# Side-chain replacements in a nanobody against a Trichlorobacter nucleotidyltransferase family protein

Target protein (possibly a single domain): MSSGTAIPLLDLRPHDREELQRILQQHLSGYTVWAFGSRVTGSHKPYSDLDLVIVTEQPLSLEQMASLREVFDESDLSIRVDLVDWATTSDSFRRVILQRYLVVQDRIVVK

Starting nanobody (VHH), 113 residues: QVQLVESGGGLVQPGRSLRLSCAASGYSLSLFGMAWYRQAPGKQRELVASIDPIGTTKYADSVKGRFTISRDNGKNTVYLQMNSLKPEDTAVYYCNVEKYDYWGQGTQVTVSS

Folding the sequences together gives this model.
Amino acid sequence: MSSGTAIPLLDLRPHDREELQRILQQHLSGYTVWAFGSRVTGSHKPYSDLDLVIVTEQPLSLEQMASLREVFDESDLSIRVDLVDWATTSDSFRRVILQRYLVVQDRIVVK
Amino acid sequence: QVQLVESGGGLVQPGRSLRLSCAASGYSLSLFGMAWYRQAPGKQRELVASIDPIGTTKYADSVKGRFTISRDNGKNTVYLQMNSLKPEDTAVYYCNVEKYDYWGQGTQVTVSS
């Protein structure tokens, strides 16, 4: 198994997996990204959104988040992607995320 | 360039205490879960304790009530306080970034009379 990514473990069509990897490398290359939600817990349906967390110490700007959402919205993915900025997330939602997540991109922040 | 360096191991008598430290460099400890594992000769590496990014801790049944995991984000360091040590706690102890394949070199703990 890859030590830094669990994308093969996500239940995604092969095209969606390839497109996700391309977007992460091109637009989020400096960030660790987790998947959570129904596709990780196994409660998803074929059309369920893919929930992603951008693992941040400081919030991304509104402009950065809007641009990233647009990239995913205009992509060749067959499913919608919901993006979460870890730095702006409540403690209660963080507990939900931490119950079950997969690392889909490993870019542990270098100080 | 993630590096984890364990320290604090040694030879101690049963019933004594040790505090292990895991100093992290190359990343910020605050964003990631951390765990201590141990491996005795000829056995598989086993989880001892973990602490997630928001401070939630978990422990193996064999160490509950005796061991405490904690974190000091200002020093980028994770600790394992080991009290009431028993001979069966003898092992090499490793720290690990939870969900990732980043490990330290380990520190030997030997509990023997």
């Amino acid at each position: 198994m890859s030590s830094g990514t669990a994308i093969p473990l996500l239940d995604l069509r092969p095209h969606d997996r390839e497109e996700l990897q391309r977007i992460l490398q091109q637009h989020l290359s400096g960030y660790t990204v987790w998947a959570f939600g129904s596709r990780v817990t196994g409660s998803h349906k074929p059309y369920s959104d893919l929930d992603l967390v951008i693992v941040t110490e400081q919030p991304l700007s509104l402009e950065q988040m809007a641009s990233l959402r647009e990239v995913f919205d205009e992509s060749d993915l067959s499913i919608r992607v919901d993006l979460v900025d870890w730095a702006t997330t409540s403690d209660s939602f963080r507990r939900v995320i931490l119950q079950r997540y997969l690392v889909v991109q490993d870019r542990i922040v270098v100080k | 360039q993630v590096q984890l360096v364990e320290s604090g191991g040694g030879l101690v008598q049963p019933g004594r205490s040790l505090r292990l430290s895991c100093a992290a460099s190359g990343y910020s400890l605050s964003l990631f879960g951390m765990a201590w594992y141990r491996q005795a000769p000829g056995k598989q590496r086993e989880l001892v304790a973990s602490i997630d990014p928001i401070g939630t801790t978990k422990y193996a049944d064999s160490v509950k009530g005796r061991f405490t995991i904690s974190r000091d984000n200002g020093k980028n360091t994770v600790y394992l306080q080991m009290n009431s040590l028993k001979p069966e706690d003898t092992a090499v102890y490793y720290c690990n970034v939870e969900k990732y394949d980043y490990w330290g070199q380990g520190t030997q703990v030997t509990v023997s009379s």

The site spans the target's strand residues W34 and V103, a helical patch at R94, R95 and L98, and loop residues including V55 to E57, Y101, D106 and I108. All three of the binder's CDR loops touch it. Numbering is sequential along each chain, not an antibody scheme.

Every structure and effect on binding here comes from computation, not experiment. Each variant is compared with the template, the best design up to that point.

## I54L

Q: What verdict would you give I54L for binding the target?

A: Neutral; predicted binding is flat, so I54 stays. In CDR2, both isoleucine and leucine lie against target R94, R95 and L98. This helical patch seems to accept either branching pattern.

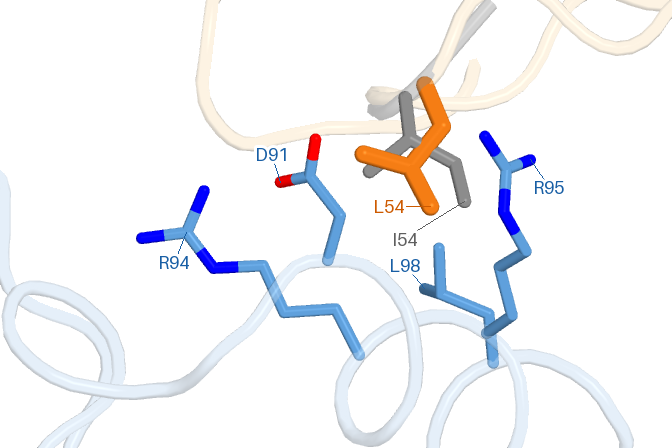
Close-up of I54L with target R94, R95 and L98, showing the old side chain in gray, the new in orange and target residues in blue. In every panel, a dashed line is a polar contact in that particular model; the description keeps to bonds found in a majority of the models.

## F32Y

Q: Would the F32Y variant bind more weakly than the template, or more strongly?

A: More strongly, by prediction, and it becomes the template. In CDR1, phenylalanine rests against target V55 and I108. Tyrosine keeps both and adds packing and a hydrogen bond with target T32. Its hydroxyl probably explains the gain, which comes even though binder S30 loses a hydrogen bond to target E57.

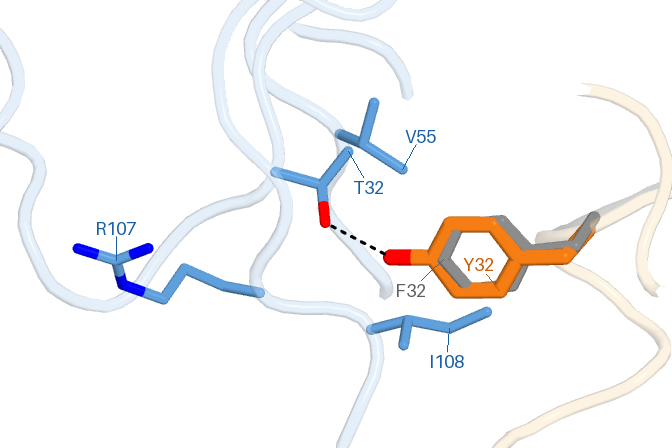
F32Y beside target T32, V55 and I108.

## Y27N

Q: Does Y27N hurt or help binding?

A: It is predicted to hurt, so Y27 remains. The CDR1 tyrosine leans on target I108, whereas asparagine hydrogen-bonds to that residue's backbone. Binder G26 also loses its backbone hydrogen bond with target V110, and binder Y102 its packing against target D106. One new polar link apparently cannot repay these losses.

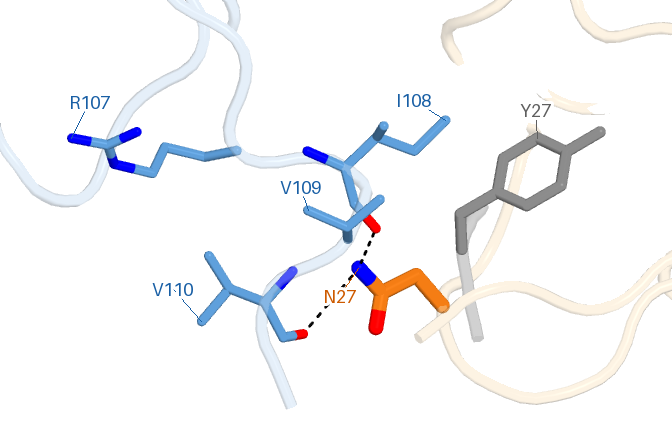
Y27N beside target R107 through V110.

## Y32R

Q: Would dropping Y32R from the panel mean missing a better binder?

A: No, it is expected to bind about the same, and Y32 stays. Arginine keeps the hydrogen bond to target T32 and trades tyrosine's packing for a salt bridge with target D106. Binder L31 and I54 gain contact with target W86, and binder Y100 with target T32, but binder G26 and K99 lose hydrogen bonds to the target backbone. The changes seem to cancel.

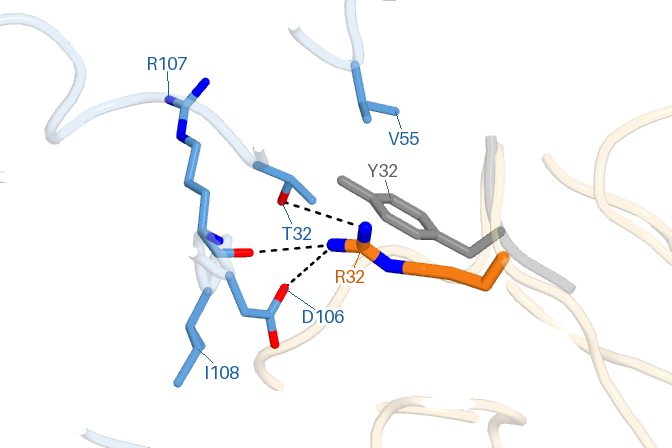
Y32R beside target T32, V55, D106 and I108.

## Y27R

Q: Does Y27R reduce binding to the target?

A: Yes, modelled binding falls, and the replacement is set aside. Where tyrosine lies against target I108, arginine only grazes target R107 and I108. Binder S30 regains its bond to target E57, but binder G26 loses its link to target V110. A flexible, charged chain probably suits this neighbourhood less well than a ring.

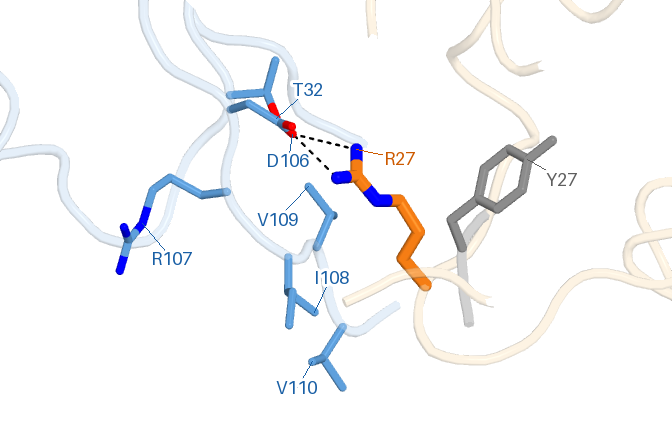
Y27R beside target D106 through V110.

## Y100T

Q: What is your verdict on Y100T?

A: Very unfavourable; predicted binding drops steeply, and Y100 stays. This CDR3 tyrosine hydrogen-bonds to target W34 and sits against target V103 and D106. Threonine may be too short to span them, but the variant has no reliable modelled placement, so its contacts are unknown.

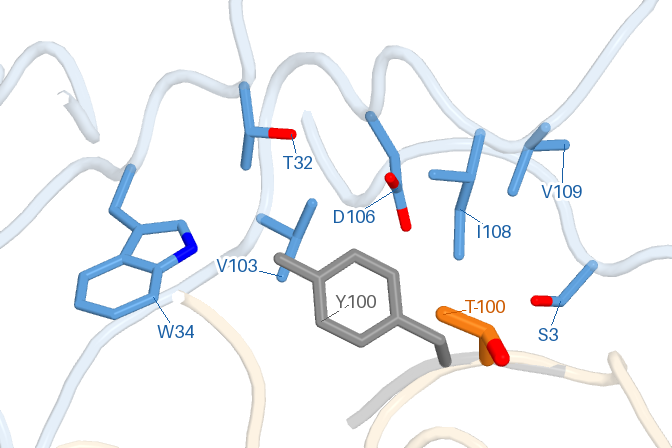
Y100T with target W34, V103 and D106.

## D52N

Q: Would D52N bind more weakly than the template, or more strongly?

A: Probably neither; the predictions are roughly equal, and D52 is retained. Both aspartate and asparagine at this CDR2 position merely brush target L98, so the negative charge seems to matter little.

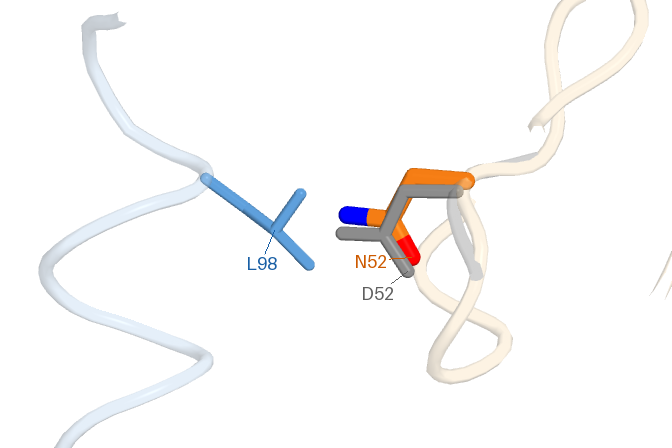
D52N beside target L98.

## Y100L

Q: Does Y100L hurt or help?

A: It hurts computed binding, though less than threonine does, and is not kept. Leucine preserves tyrosine's contacts with target V103 and D106 but cannot hydrogen-bond to target W34. Hydrophobic bulk appears to do part of the job, with the ring and hydroxyl supplying the rest.

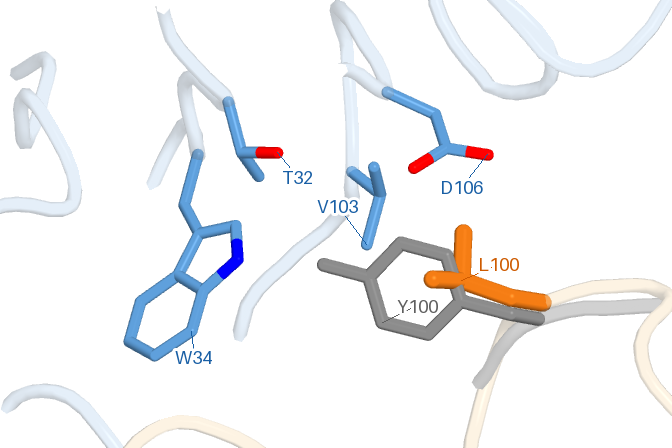
Y100L beside target W34, V103 and D106.

## L31I

Q: If L31I were left out, would a better binder be missed?

A: No, predicted binding declines, so L31 stays. This CDR1 leucine covers target V55, T56 and E57, while isoleucine misses T56. Binder V2 picks up target I108, but binder Y32 loses it, and binder G26 loses its bond with target V110. Branching closer to the backbone may unsettle the loop's fit.

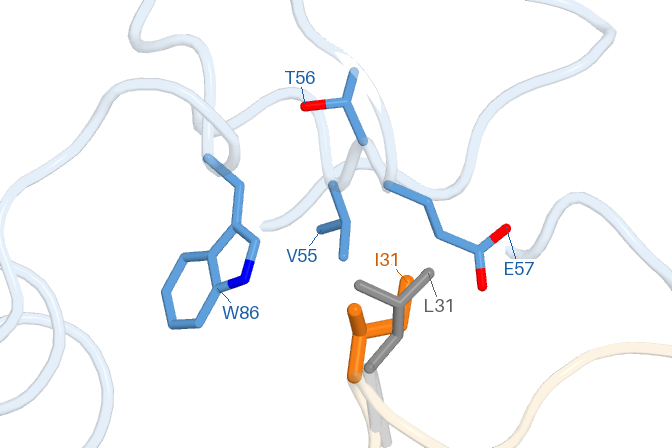
L31I beside target V55, T56 and E57.

## P53R

Q: Does P53R reduce binding?

A: Yes, sharply in the prediction, and P53 remains. The CDR2 proline nestles against target L98, whereas the arginine variant cannot be placed with confidence. A long, charged chain may be hard to fit where a compact ring sits, though no new contacts are available to confirm this.

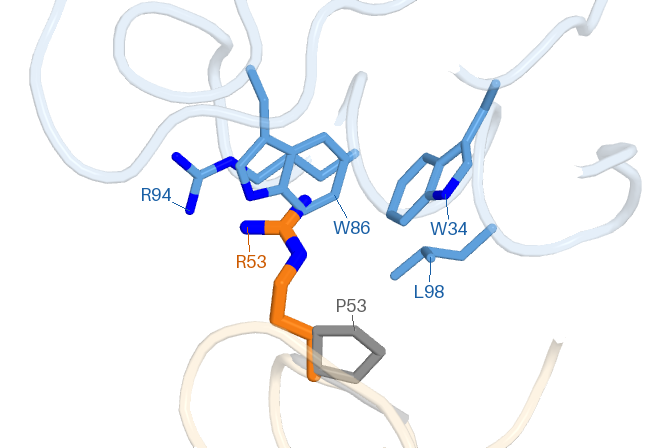
The P53R variant laid onto the earlier design's pose, with target W34, W86, R94 and L98.

## K99R

Q: How would you judge K99R for binding?

A: Neutral; expected binding holds level, and K99 stays. Either CDR3 side chain lies along target Y101 and hydrogen-bonds to its backbone, suggesting that a long chain with a donor tip suffices. Binder Y102 loses its packing against target D106 without evident cost.

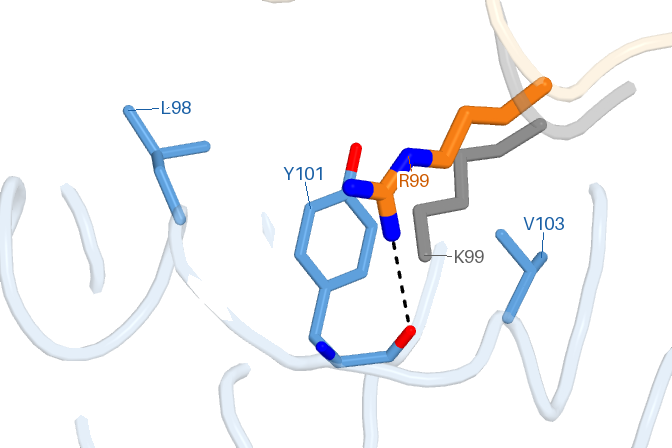
K99R beside target L98, Y101 and V103.

## G26F

Q: Would G26F bind more weakly than the template, or more strongly?

A: More strongly, according to the prediction, making F32Y/G26F the template. The CDR1 glycine offers a backbone hydrogen bond to target V110. Phenylalanine gives that up and takes over from binder Y27 against target I108.

Y27 now lies along target V109, V110 and K111, and backbone hydrogen bonds join it to V109 and binder S25 to K111. The gain plausibly reflects both the added ring and this rearranged pairing with the target's tail.

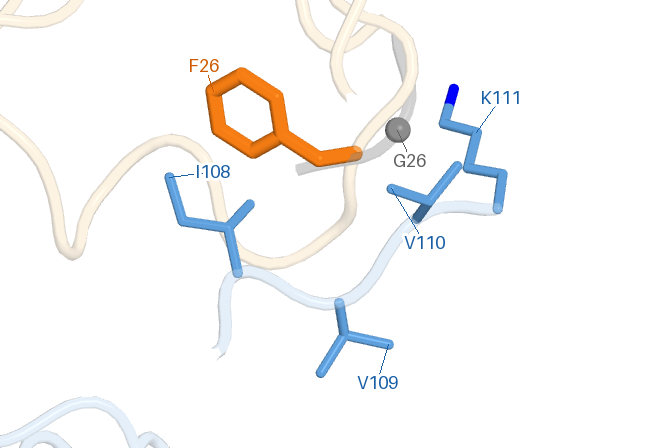
G26F beside target I108 through K111.

## Y102F

Q: Does Y102F hurt or help binding?

A: It hurts predicted binding badly, so Y102 stays. The CDR3 tyrosine hydrogen-bonds to target D106 and touches both D106 and I108; phenylalanine keeps only I108. Since the two differ by a single hydroxyl, that group's bond to the carboxylate looks essential.

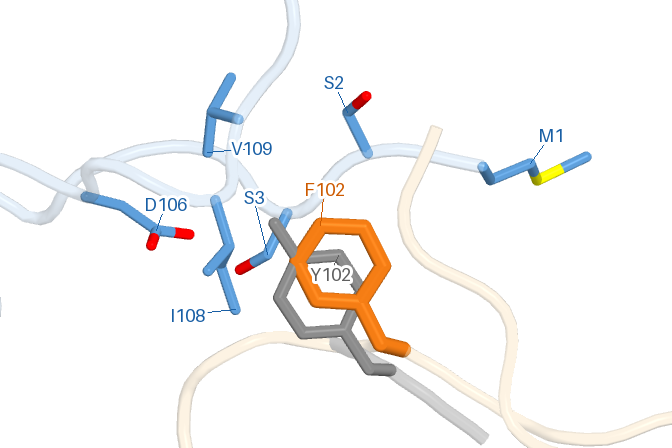
Y102F beside target D106, I108 and V109.

## Y32I

Q: Would skipping Y32I mean missing a better binder?

A: No, modelled binding declines steeply, and Y32 is kept. In this template, tyrosine bonds to target T32 and touches target I108; isoleucine holds no lasting contact. The binder shifts, and its F26, I54 and Y102 lose packing against target I108, R95 and D106 respectively. New contacts from binder Y27, S30 and P53 do not compensate. Isoleucine probably lacks the reach and polar tip to hold CDR1 in place.

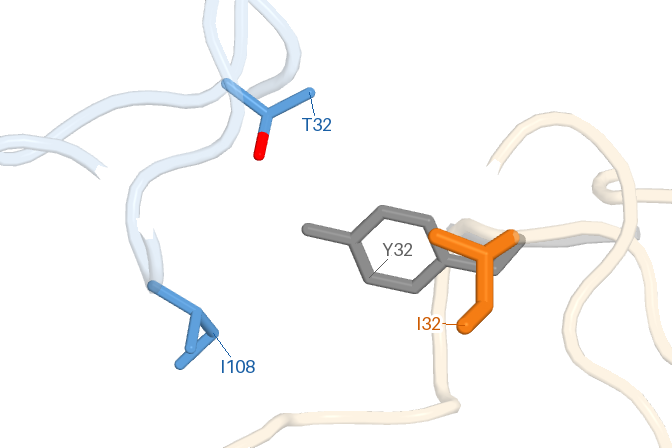
Y32I beside target T32 and I108.

## F26R

Q: Does F26R reduce binding to the target?

A: Yes, the predicted loss is large, and F26 stays. Phenylalanine covers target I108, but arginine finds no stable partner. Binder Y27 returns to I108 and binder S30 bonds to target E57, without rescuing the variant. The nonpolar I108 surface seems to favour a ring over a charged chain.

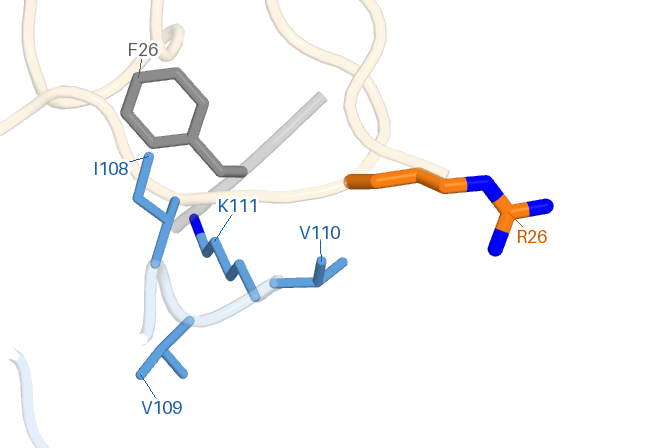
F26R beside target I108 through K111.

## Y32M

Q: What verdict would you give Y32M?

A: Strongly unfavourable; computed binding plunges, and Y32 remains. Methionine only skims target V55, losing tyrosine's bond to target T32 and contact with target I108. Binder F26 and Y102 also leave I108, while binder S30 and I54 gain target E57 and W86 respectively. Length alone seems insufficient: arginine, tolerated on the earlier template, can donate a hydrogen bond to target T32, and methionine cannot.

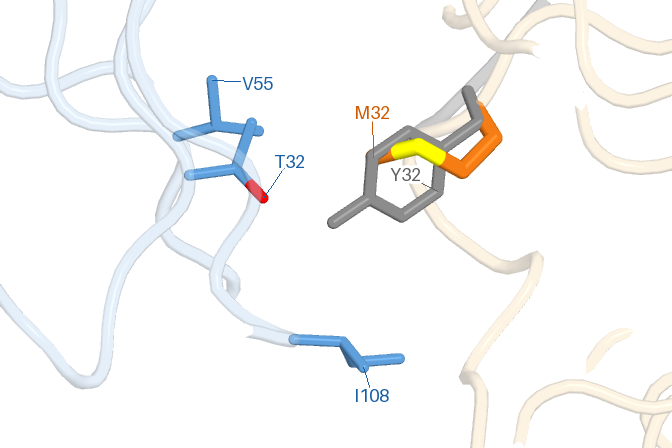
Y32M beside target T32, V55 and I108.

## P53I

Q: Would P53I bind more weakly than the template, or more strongly?

A: Much more weakly, by prediction, so it is not adopted. Isoleucine adds target W34 and W86 to proline's contact with target L98, but the binder shifts. Binder Y32 loses target I108, although binder Y27 gains it and binder S30 bonds to target E57. The extra bulk may push the binder out of its preferred position.

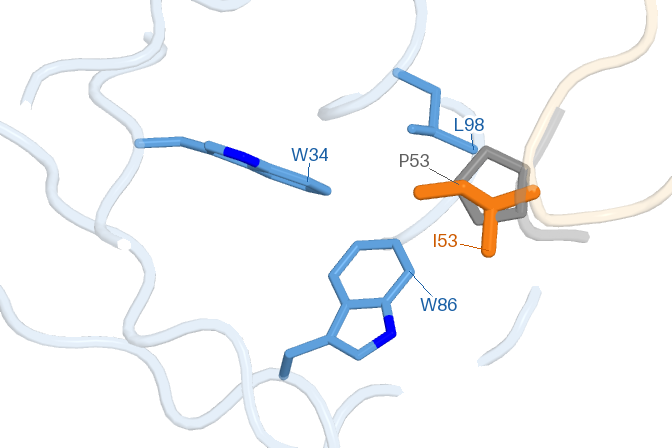
P53I beside target W34, W86 and L98.

## P53L

Q: Does P53L hurt or help?

A: It hurts predicted binding severely, and P53 stays. Leucine also extends proline's contact with target L98 to target W34 and W86, this time with no shift noted. The contacts do not explain the loss. Proline's compactness or its restraint on the CDR2 backbone may be what all three replacements lack.

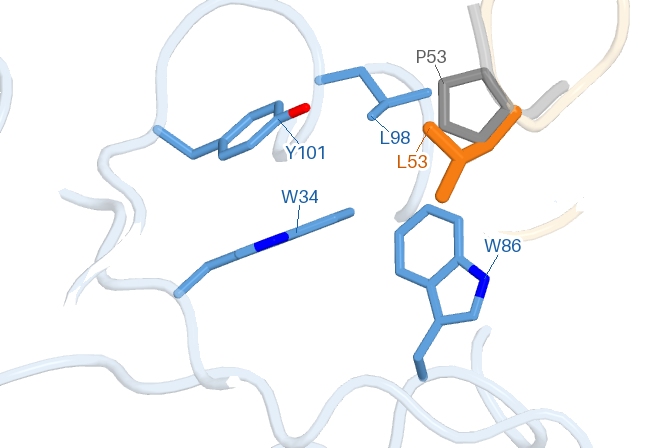
P53L beside target W34, W86 and L98.

## The resulting design

The best design overall is G26F/F32Y. Its interface is modelled with confidence, and it is predicted to bind far better than the starting nanobody.

Final sequence: QVQLVESGGGLVQPGRSLRLSCAASFYSLSLYGMAWYRQAPGKQRELVASIDPIGTTKYADSVKGRFTISRDNGKNTVYLQMNSLKPEDTAVYYCNVEKYDYWGQGTQVTVSS

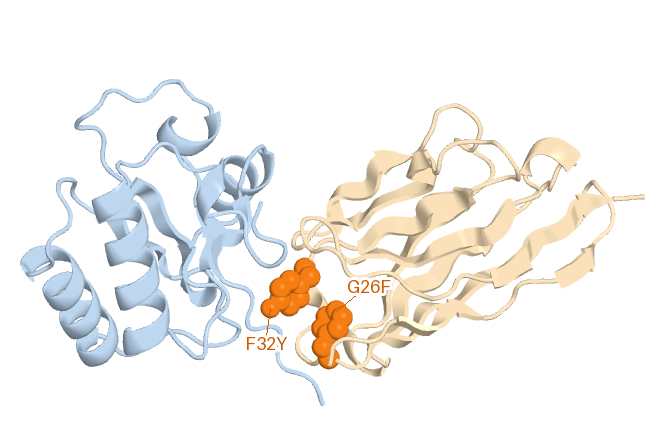
The whole final complex, with the target in pale blue, the binder in pale orange and side chains that differ from the start as orange spheres.

## What this target wants from a binder

The predictions favour aromatic rings around target I108, which binder F26, Y32, Y100 and Y102 all touch. The three tyrosines also make hydrogen bonds: binder Y32 to target T32, Y100 to target W34 and Y102 to target D106. Every nonpolar replacement of these tyrosines lowers predicted binding. Arginine at binder position 32 is a roughly equal alternative, though tested only before G26F.

Elsewhere, the predictions favour tyrosine at binder position 27 beside the target's tail, leucine at 31 against target V55 to E57, and proline at 53 against target L98. There is more freedom at binder positions 52 (aspartate or asparagine), 54 (isoleucine or leucine) and 99 (lysine or arginine).

They argue against arginine at binder positions 26, 27 and 53, asparagine at 27, isoleucine at 31 and a short side chain at 100. They also argue against trading P53 for a larger hydrophobic residue, even one that touches more of the target.